User: The trouble with this site is its charge. It belongs to a bacterial polymerase nucleotidyl transferase domain, and acids crowd it: D45, D47, D62, D65, E69, E71 and E73. Between them lie only small greasy or aromatic footholds, such as Y68, I72, L76 and V77. A binder has to answer the acids and still bury something oily. Here are the two chains, the second a nanobody numbered straight along its sequence.
Target: MDKGLRGEPVIKEFKRRIEHRFPGELVRLLMFGSHARGEATADSDIDLLAVIRSEDWRRGDDIRDIGYELEIEHGLVLSTQVMSQQQYNGRKASGSTFLANVEREGIAV
Starting binder: EVQLLESGGGLVQAGDSLRLSCAASGRTFSLKPMGWFRQAPGKEREFVAAIFLKTGNTYYADSVKGRFTISRDNAKNTVYLQMNSLKPEDTAIYYCAAGEMSPERPKTVEDRFDYWGQGTQVTVSS

Predicted starting complex, target first:
Amino acid sequence: MDKGLRGEPVIKEFKRRIEHRFPGELVRLLMFGSHARGEATADSDIDLLAVIRSEDWRRGDDIRDIGYELEIEHGLVLSTQVMSQQQYNGRKASGSTFLANVEREGIAV
Amino acid sequence: EVQLLESGGGLVQAGDSLRLSCAASGRTFSLKPMGWFRQAPGKEREFVAAIFLKTGNTYYADSVKGRFTISRDNAKNTVYLQMNSLKPEDTAIYYCAAGEMSPERPKTVEDRFDYWGQGTQVTVSS
């Protein structure tokens, strides 16, 4: 595995696979955590938040599974959280500390 | 709980084929990948192959690509590893593994596999 190309190509492929399987489903894809802060080491996982339109938990599960397949394929950790747009907006309005941190340091990808 | 039971290991000669089976039982509806890892004496356990049960997509370690095939029984919850053109370096204990995609933050991809069988020995003589 070539660690020098790990994050960017895998994230692009993740996004491509989501858009291919579920056209129009992905609202936002955000990278957060150590990679977004510029503090990543060679062993840091990639933290992603996918915001999707569907409220169906099975669609969220399908999207996490795409990430899981990429982890196995590339031998890396891709920690993916999924929320619907409605959940995202509601939790943000409720003062979620997690989303406040993602908004502050996250990078749209 | 999920239990995994491997079978089909044995002693074979270089160039031979062997087929491993792994039967999953228990609460299997939540399983997402099933696959195989192997551990040779004195080495760390390494990924061999996986199949994602919902999509049927398969993935292989480079060392086995083109020689090994992972597949699933249509009756479900059983996966197979067809091992062709076996080499002495394929000698190892082969472990079946399965995962539920735990929310816990793993350090390695191996940590995504929650359940493990006891292992079956494959020995390839020259």
How does that nanobody approach the problem?

Advisor: With both kinds of chemistry, in the modelled complex. Everything here, poses and outcomes alike, is computed by structure prediction rather than measured, and real binding may differ. On the binder, K32 and K54 pair with target acids D61, D65 and D62, R105 with D45 and D47, and R112 with E71. T55, N57 and Y59 hydrogen-bond to E69. F47, F52, V109 and F113 gather around I72, while P33 and M101 lie against Y68 and P106 against V77. This is the first reference.

User: Take a candidate with three mutations, P33S, N57L and Y59F. Is it expected to increase the affinity of the binder for the target?

Advisor: No; a large decrease is predicted. P33 touched Y68, while N57 and Y59 both hydrogen-bonded to E69. The model cannot place the new side chains reliably, so their contacts can't be read. Leucine has no polar group to offer E69, which may hurt, but the three changes can't be separated. The reference stays.

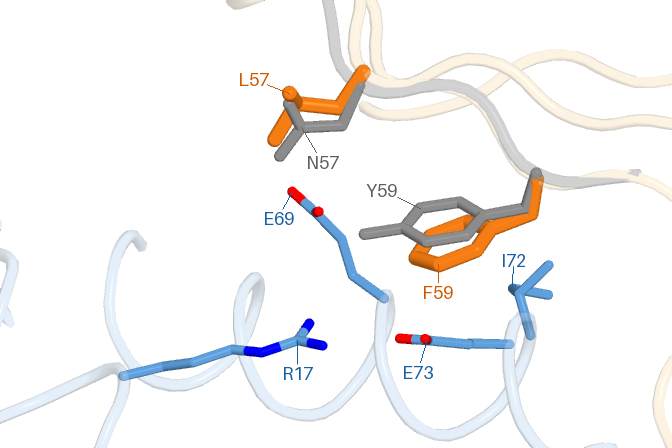
Y59F and N57L, with the old side chains in gray, the new ones in orange and target residues R17, E69, I72 and E73 in blue, the variant being laid onto the earlier design's pose. These views use one predicted model apiece and draw its polar contacts as dashes; the text counts only contacts that most of the models share.

User: Next, P33T, Y59S and R105K together. Following these mutations, how does the binder compare with the reference in its predicted binding?

Advisor: It is predicted to bind worse. Y59 had been lying against E69 and E73, and R105 had been paired with D45 and D47. The new pose is too uncertain to show what replaces those contacts. Serine is much smaller than tyrosine and has no ring, a plausible part of the loss, though the blame can't be divided. The reference is unchanged.

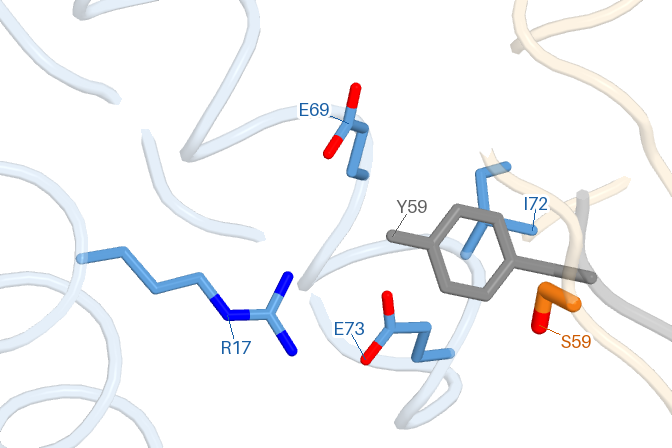
Y59S, shown with target residues R17, E69, I72 and E73.

User: And P33E, G99L and P106V? Is predicted binding tightened or loosened?

Advisor: Loosened, and by a wide margin, in the prediction. P33 sat on Y68, P106 on V77, and G99 made only slight contact with Y68. No dependable placement emerges for the replacements. E33 brings a negative charge to an acidic surface, so repulsion is a fair suspicion, but no more than that with three mutations at once. The reference holds.

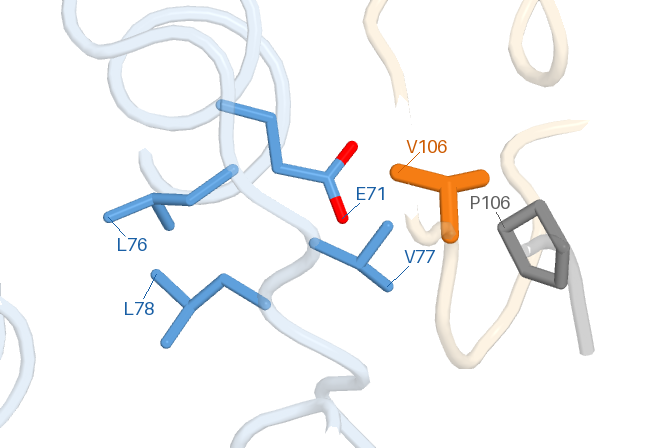
P106V, laid onto the earlier design's pose, with target residues E71, L76, V77 and L78.

User: Now a single mutation, P33V. Is it expected to increase affinity?

Advisor: Yes, an increase is expected. Oddly, V33 itself has no lasting contact with the target, where P33 had touched Y68. The change shows up at M101, whose backbone now hydrogen-bonds to Y68 and whose side chain reaches I72. Valine lacks proline's rigid ring, so the nearby loops may settle differently. P33V is carried forward in the new reference.

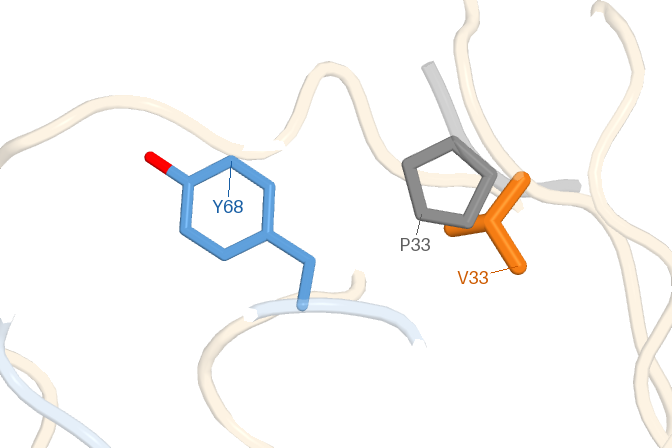
P33V, shown with target residue Y68.

User: On that reference, how does P106A compare in predicted binding?

Advisor: It is predicted to bind better than the reference. Yet P106 lay against V77, and A106 only grazes V77 and D45. The contacts therefore don't explain the gain. P106A is kept, and the reference now carries V33 and A106.

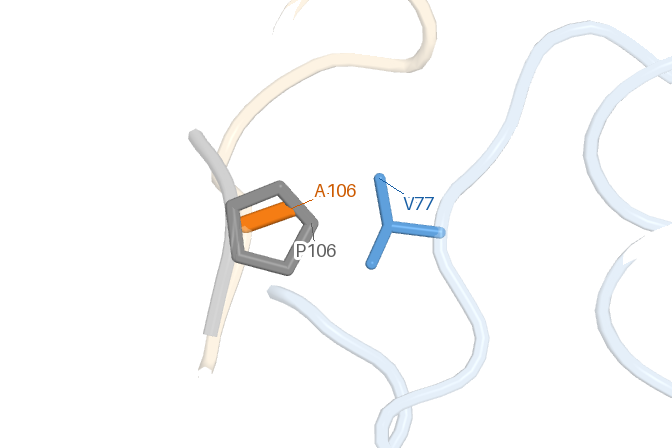
P106A, shown with target residue V77.

User: R105 still faces two acids. With R105G, is binding predicted to be tightened or loosened?

Advisor: Seemingly neither. R105 formed salt bridges with D45 and D47; G105 touches nothing steadily, and M101 also loses I72. On this prediction the charge pairing contributes little overall, perhaps because freeing a charged side chain from water costs about what the pairing returns. The reference keeps R105.

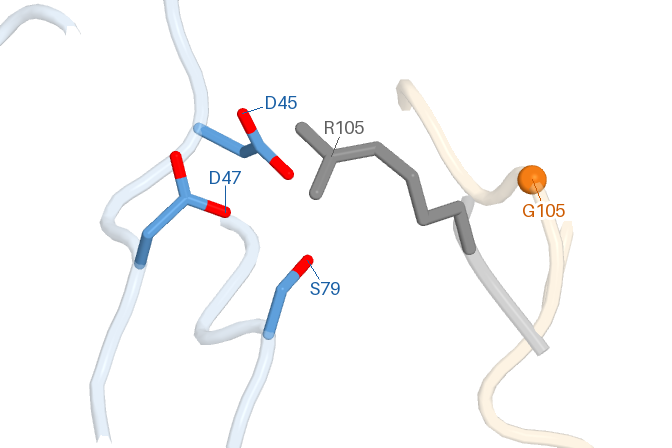
R105G, shown with target residues D45, D47 and S79.

User: Y59 sits among E69, I72 and E73. Is Y59R expected to increase affinity?

Advisor: No; a large decrease is expected. A positive charge beside two glutamates sounds attractive, but the model finds no trustworthy pose for it. Y59 was hydrogen-bonding to E69 and covering E69, I72 and E73. Arginine gives up the aromatic ring, which is probably what this spot misses. The reference stands.

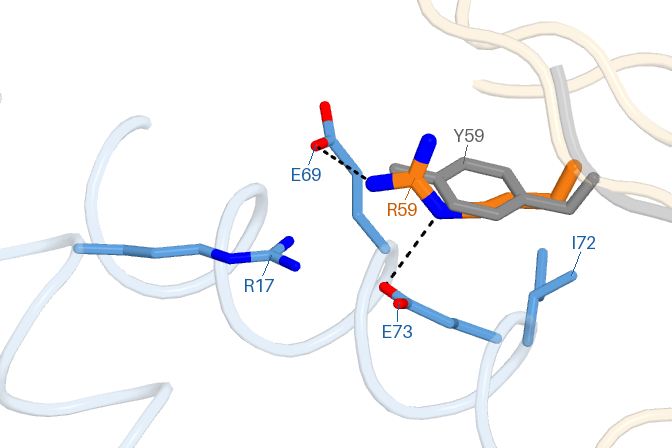
Y59R, shown with target residues R17, E69, I72 and E73.

User: Following V109L, how does the binder compare with the reference?

Advisor: It is predicted to bind worse. V109 rested against E71, I72 and G75; L109 keeps E71 and I72 but loses G75. Leucine is just as oily but larger, so a poorer fit is the likely reason. V109 remains in the reference.

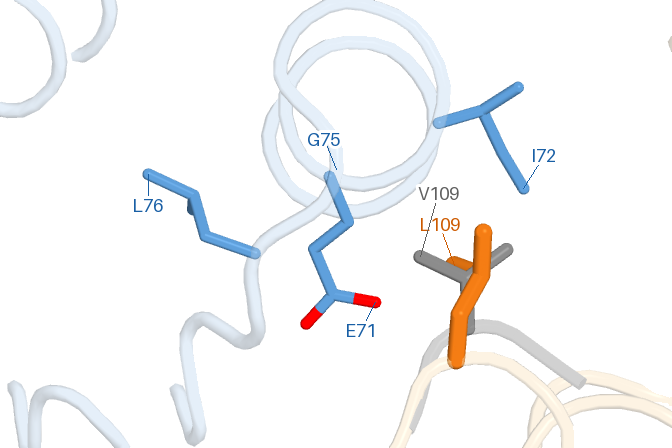
V109L, shown with target residues E71, I72, G75 and L76.

User: Try S30N, E100D and M101F as one candidate. Tightened or loosened?

Advisor: Tightened, by the prediction. Positions 30 and 100 have no steady contact before or after. F101 still covers Y68 and I72, though the backbone hydrogen bond to Y68 is gone. A106 now rests on V77, while K32 no longer lies against D65. An aromatic ring at 101 may suit Y68 and I72, but nothing here isolates it from the other two mutations. All three enter the reference.

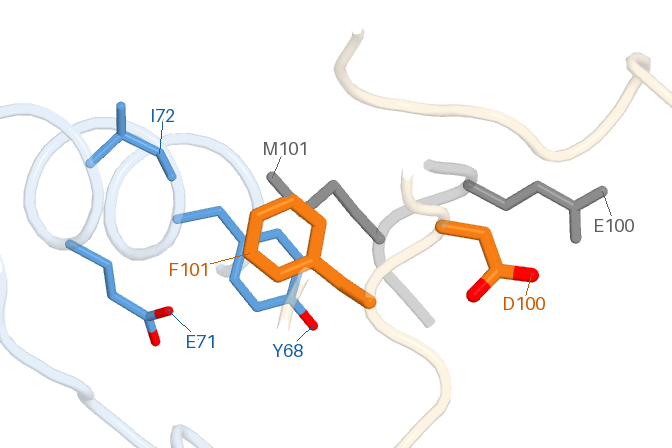
M101F and E100D, shown with target residues Y68, E71 and I72.

User: Then R112I. Is it expected to increase affinity?

Advisor: No; a large decrease is expected. R112 forms a salt bridge with E71, and its side chain hydrogen-bonds to the backbone of L78. Isoleucine can do neither, which probably explains the drop, and the model no longer offers a pose worth reading. The reference keeps R112.

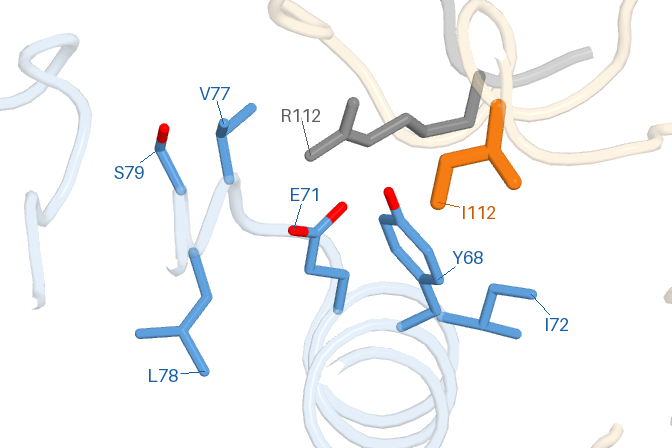
R112I, shown with target residues Y68, E71, I72, V77, L78 and S79.

User: What if R112I comes with Y59W and F101I? How would that candidate compare with the reference?

Advisor: It is predicted to bind far worse. Y59 held E69, I72 and E73, F101 held Y68 and I72, and R112 held E71 and L78; none of the replacements is placed with any certainty. R112I alone already carries a large predicted penalty, so this says little about W59 or I101. Nothing is carried forward.

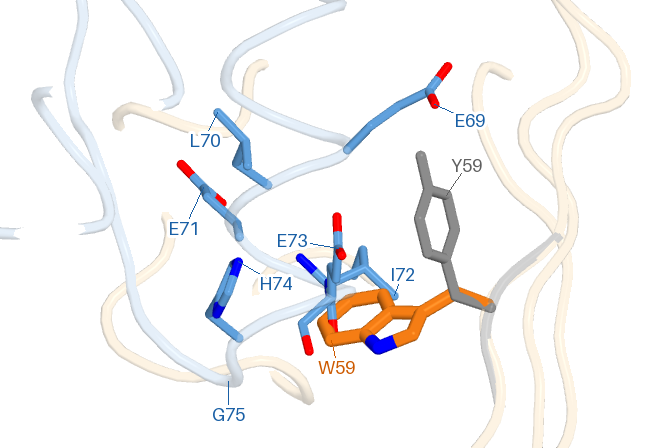
Y59W, laid onto the earlier design's pose, with target residues E69, L70, E71, I72, E73, H74 and G75.

User: A106 is already small. With A106G, is binding predicted to be tightened or loosened?

Advisor: Loosened. A106 touched V77; G106 has no side chain to do so, and V109 also lets go of L76. Losing that small oily contact is a reasonable explanation. The reference keeps A106.

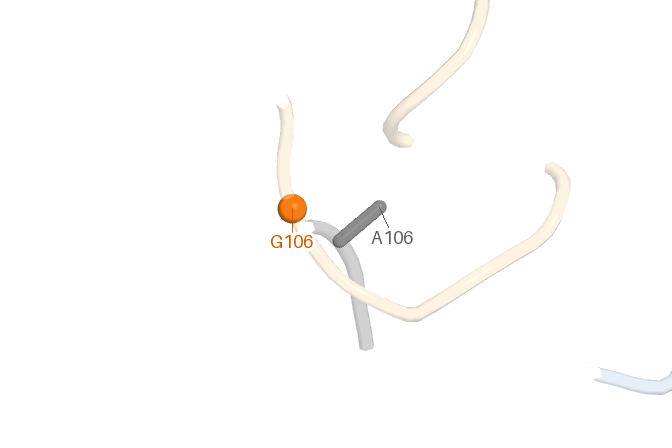
A106G, with the old binder laid onto the new pose and no target residue close enough to be drawn.

User: Back to position 59 with Y59H. Is an increase in affinity expected?

Advisor: No; a decrease is expected. H59 still meets I72 and E73 but loses E69 altogether, both the hydrogen bond and the side-by-side contact. Histidine's ring is smaller and more polar than tyrosine's, so it probably covers this patch less well. Y59 stays in the reference.

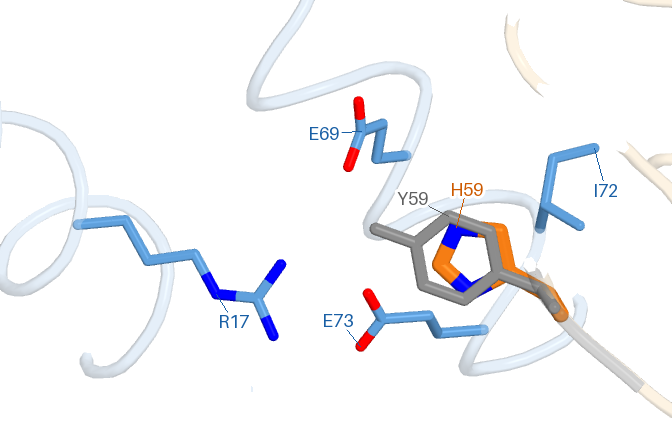
Y59H, shown with target residues R17, E69, I72 and E73.

User: Now N57S, F101M and E104P together. How does the binder compare?

Advisor: It is predicted to bind far worse than the reference. S57 keeps the hydrogen bond to E69 but not the broader contact, and M101 keeps Y68 but loses I72. Position 104 has no steady contact either way. The lost contact may contribute, but the modest changes don't obviously account for so large a drop, nor show which mutation drives it. The reference is unchanged.

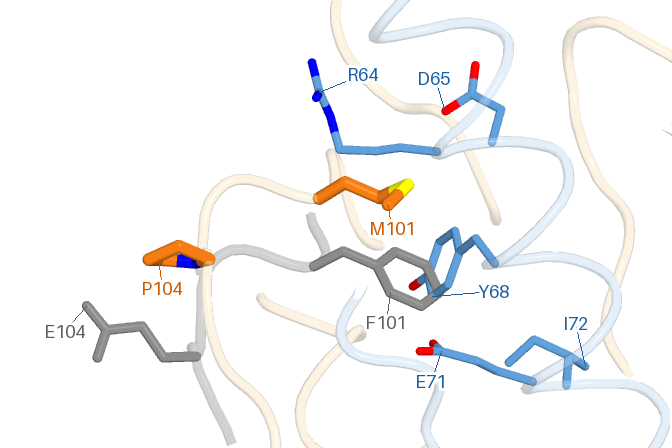
F101M and E104P, shown with target residues R64, D65, Y68, E71 and I72.

User: F101Q on its own, then. Tightened or loosened?

Advisor: Loosened, and heavily, in the prediction. Q101 merely brushes Y68 and loses I72. Elsewhere K32 regains D61 and D65, and V33 meets Y68, but Y59 loses I72, A106 loses V77 and V109 loses L76. Swapping an oily ring for a polar chain is the likely cause. F101 remains in the reference.

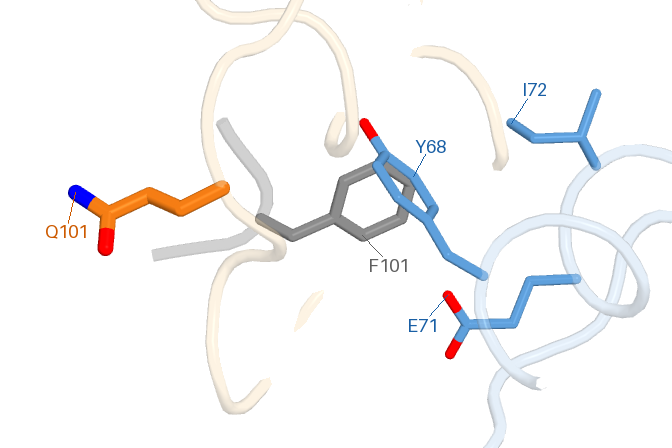
F101Q, shown with target residues Y68, E71 and I72.

User: Does Y59 need its hydroxyl? Is Y59F expected to increase affinity?

Advisor: No; no change is expected. F59 gives up the hydrogen bond to E69 but still covers E69, I72 and E73. The inference is that the ring matters more here than the hydroxyl. With nothing gained, the reference keeps Y59.

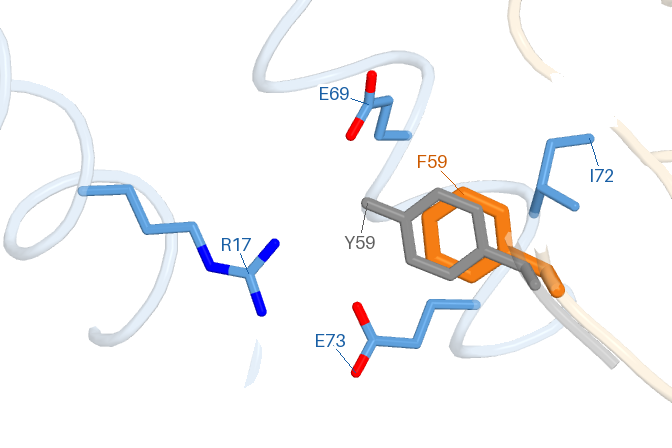
Y59F, shown with target residues R17, E69, I72 and E73.

User: And Y59F combined with N57K and T108I?

Advisor: This one is predicted to bind far worse than the reference. Since Y59F alone is neutral, suspicion shifts to N57K, T108I or the combination. N57 hydrogen-bonded to E69, and T108 made slight contact with V77. K57 could in principle pair with E69, but the pose is too unsure to tell what happens. The reference stays.

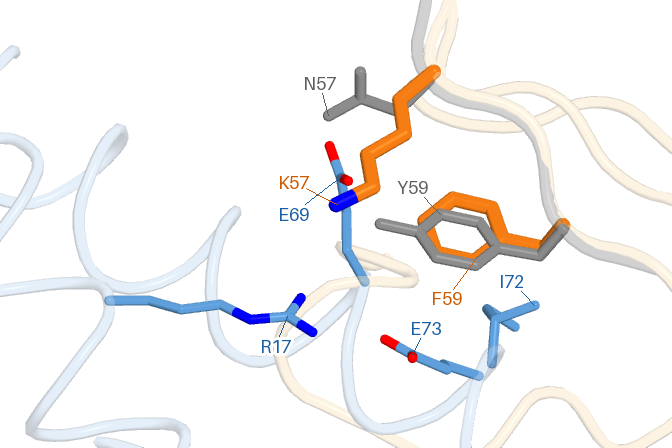
Y59F and N57K, laid onto the earlier design's pose, with target residues R17, E69, I72 and E73.

User: R112 again, this time R112E. Tightened or loosened?

Advisor: Loosened, by a large predicted margin. R112 pairs with E71 and hydrogen-bonds to the backbone of L78. Glutamate would set a negative charge against a negative charge, the likely reason, and no reliable pose results. R112 is retained.

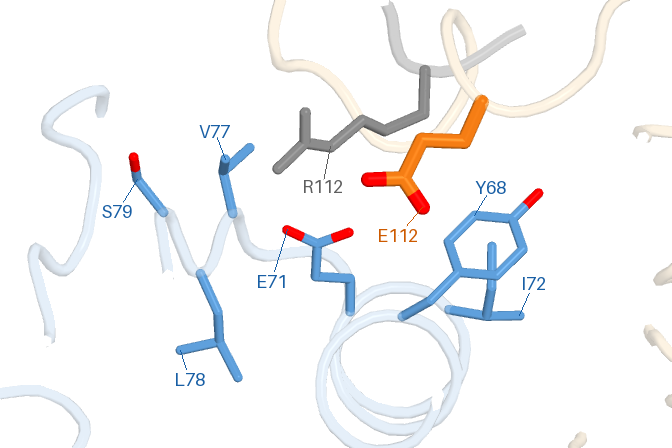
R112E, shown with target residues Y68, E71, I72, V77, L78 and S79.

User: Last, D111E, F113Y and D114H. Is this candidate expected to increase affinity?

Advisor: Yes, an increase is expected. Y113 stays on I72 as F113 did, and positions 111 and 114 have no steady contact before or after. Around them, V33 reaches I72, and F52 and K54 lie against D65, while F47 and F52 leave I72. That rearrangement may help, but no single mutation can be credited. All three join the reference.

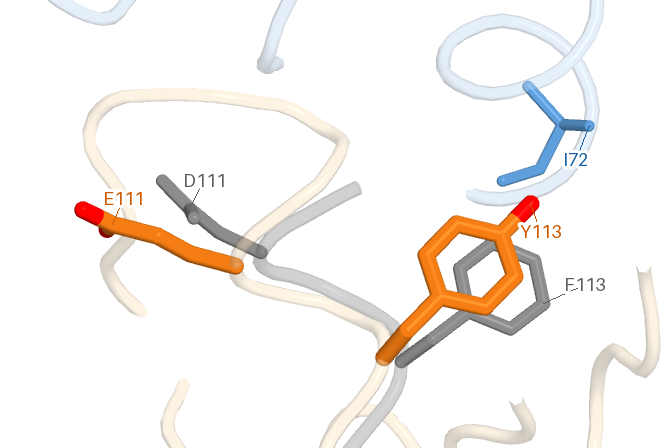
F113Y and D111E, shown with target residue I72.

User: Which sequence stands best at the end?

Advisor: The reference as it now stands, carrying S30N, P33V, E100D, M101F, P106A, D111E, F113Y and D114H. It is predicted to bind far better than the starting nanobody, with moderate confidence in the interface.
Best design: EVQLLESGGGLVQAGDSLRLSCAASGRTFNLKVMGWFRQAPGKEREFVAAIFLKTGNTYYADSVKGRFTISRDNAKNTVYLQMNSLKPEDTAIYYCAAGDFSPERAKTVEERYHYWGQGTQVTVSS

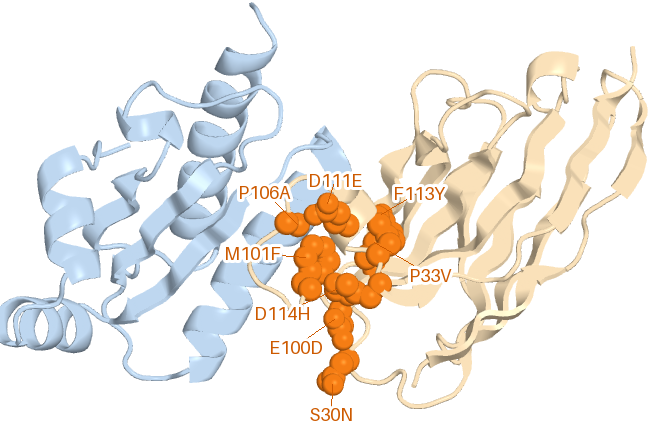
The whole final complex, with the target in pale blue, the binder in pale orange and the side chains that differ from the start as orange spheres.

User: So what does this target want from a binder?

Advisor: The predictions favor a few well-placed positive charges around an oily, aromatic core. R112 is the clearest charge: facing E71, it tolerates neither isoleucine nor glutamate. K32 and K54 pair with D65, and K54 also with D62, but neither was varied, so their value is inferred from contacts alone. R105 looks optional, as glycine did equally well in an earlier reference.

Position 59 wants a broad ring over E69, I72 and E73. Tyrosine and phenylalanine serve alike, histidine is weaker and arginine much weaker; tryptophan was never tested alone. Position 101 wants an oily side chain against Y68 and I72. Phenylalanine sits in the best design, glutamine is predicted to be very costly, and methionine and isoleucine remain unresolved against it.

Around V77 and G75, size matters: alanine is favored over both proline and glycine at 106, and valine over leucine at 109. Valine is also favored over proline at 33, while serine, threonine and glutamate there appeared only in losing combinations. N57 is best left alone for now, since its replacements were likewise never isolated. At 113, either aromatic ring can rest on I72.

What to avoid is adding negative charge opposite E71, putting polar chains where the oily core belongs, and assuming that any positive charge near an acid will help, as Y59R warns.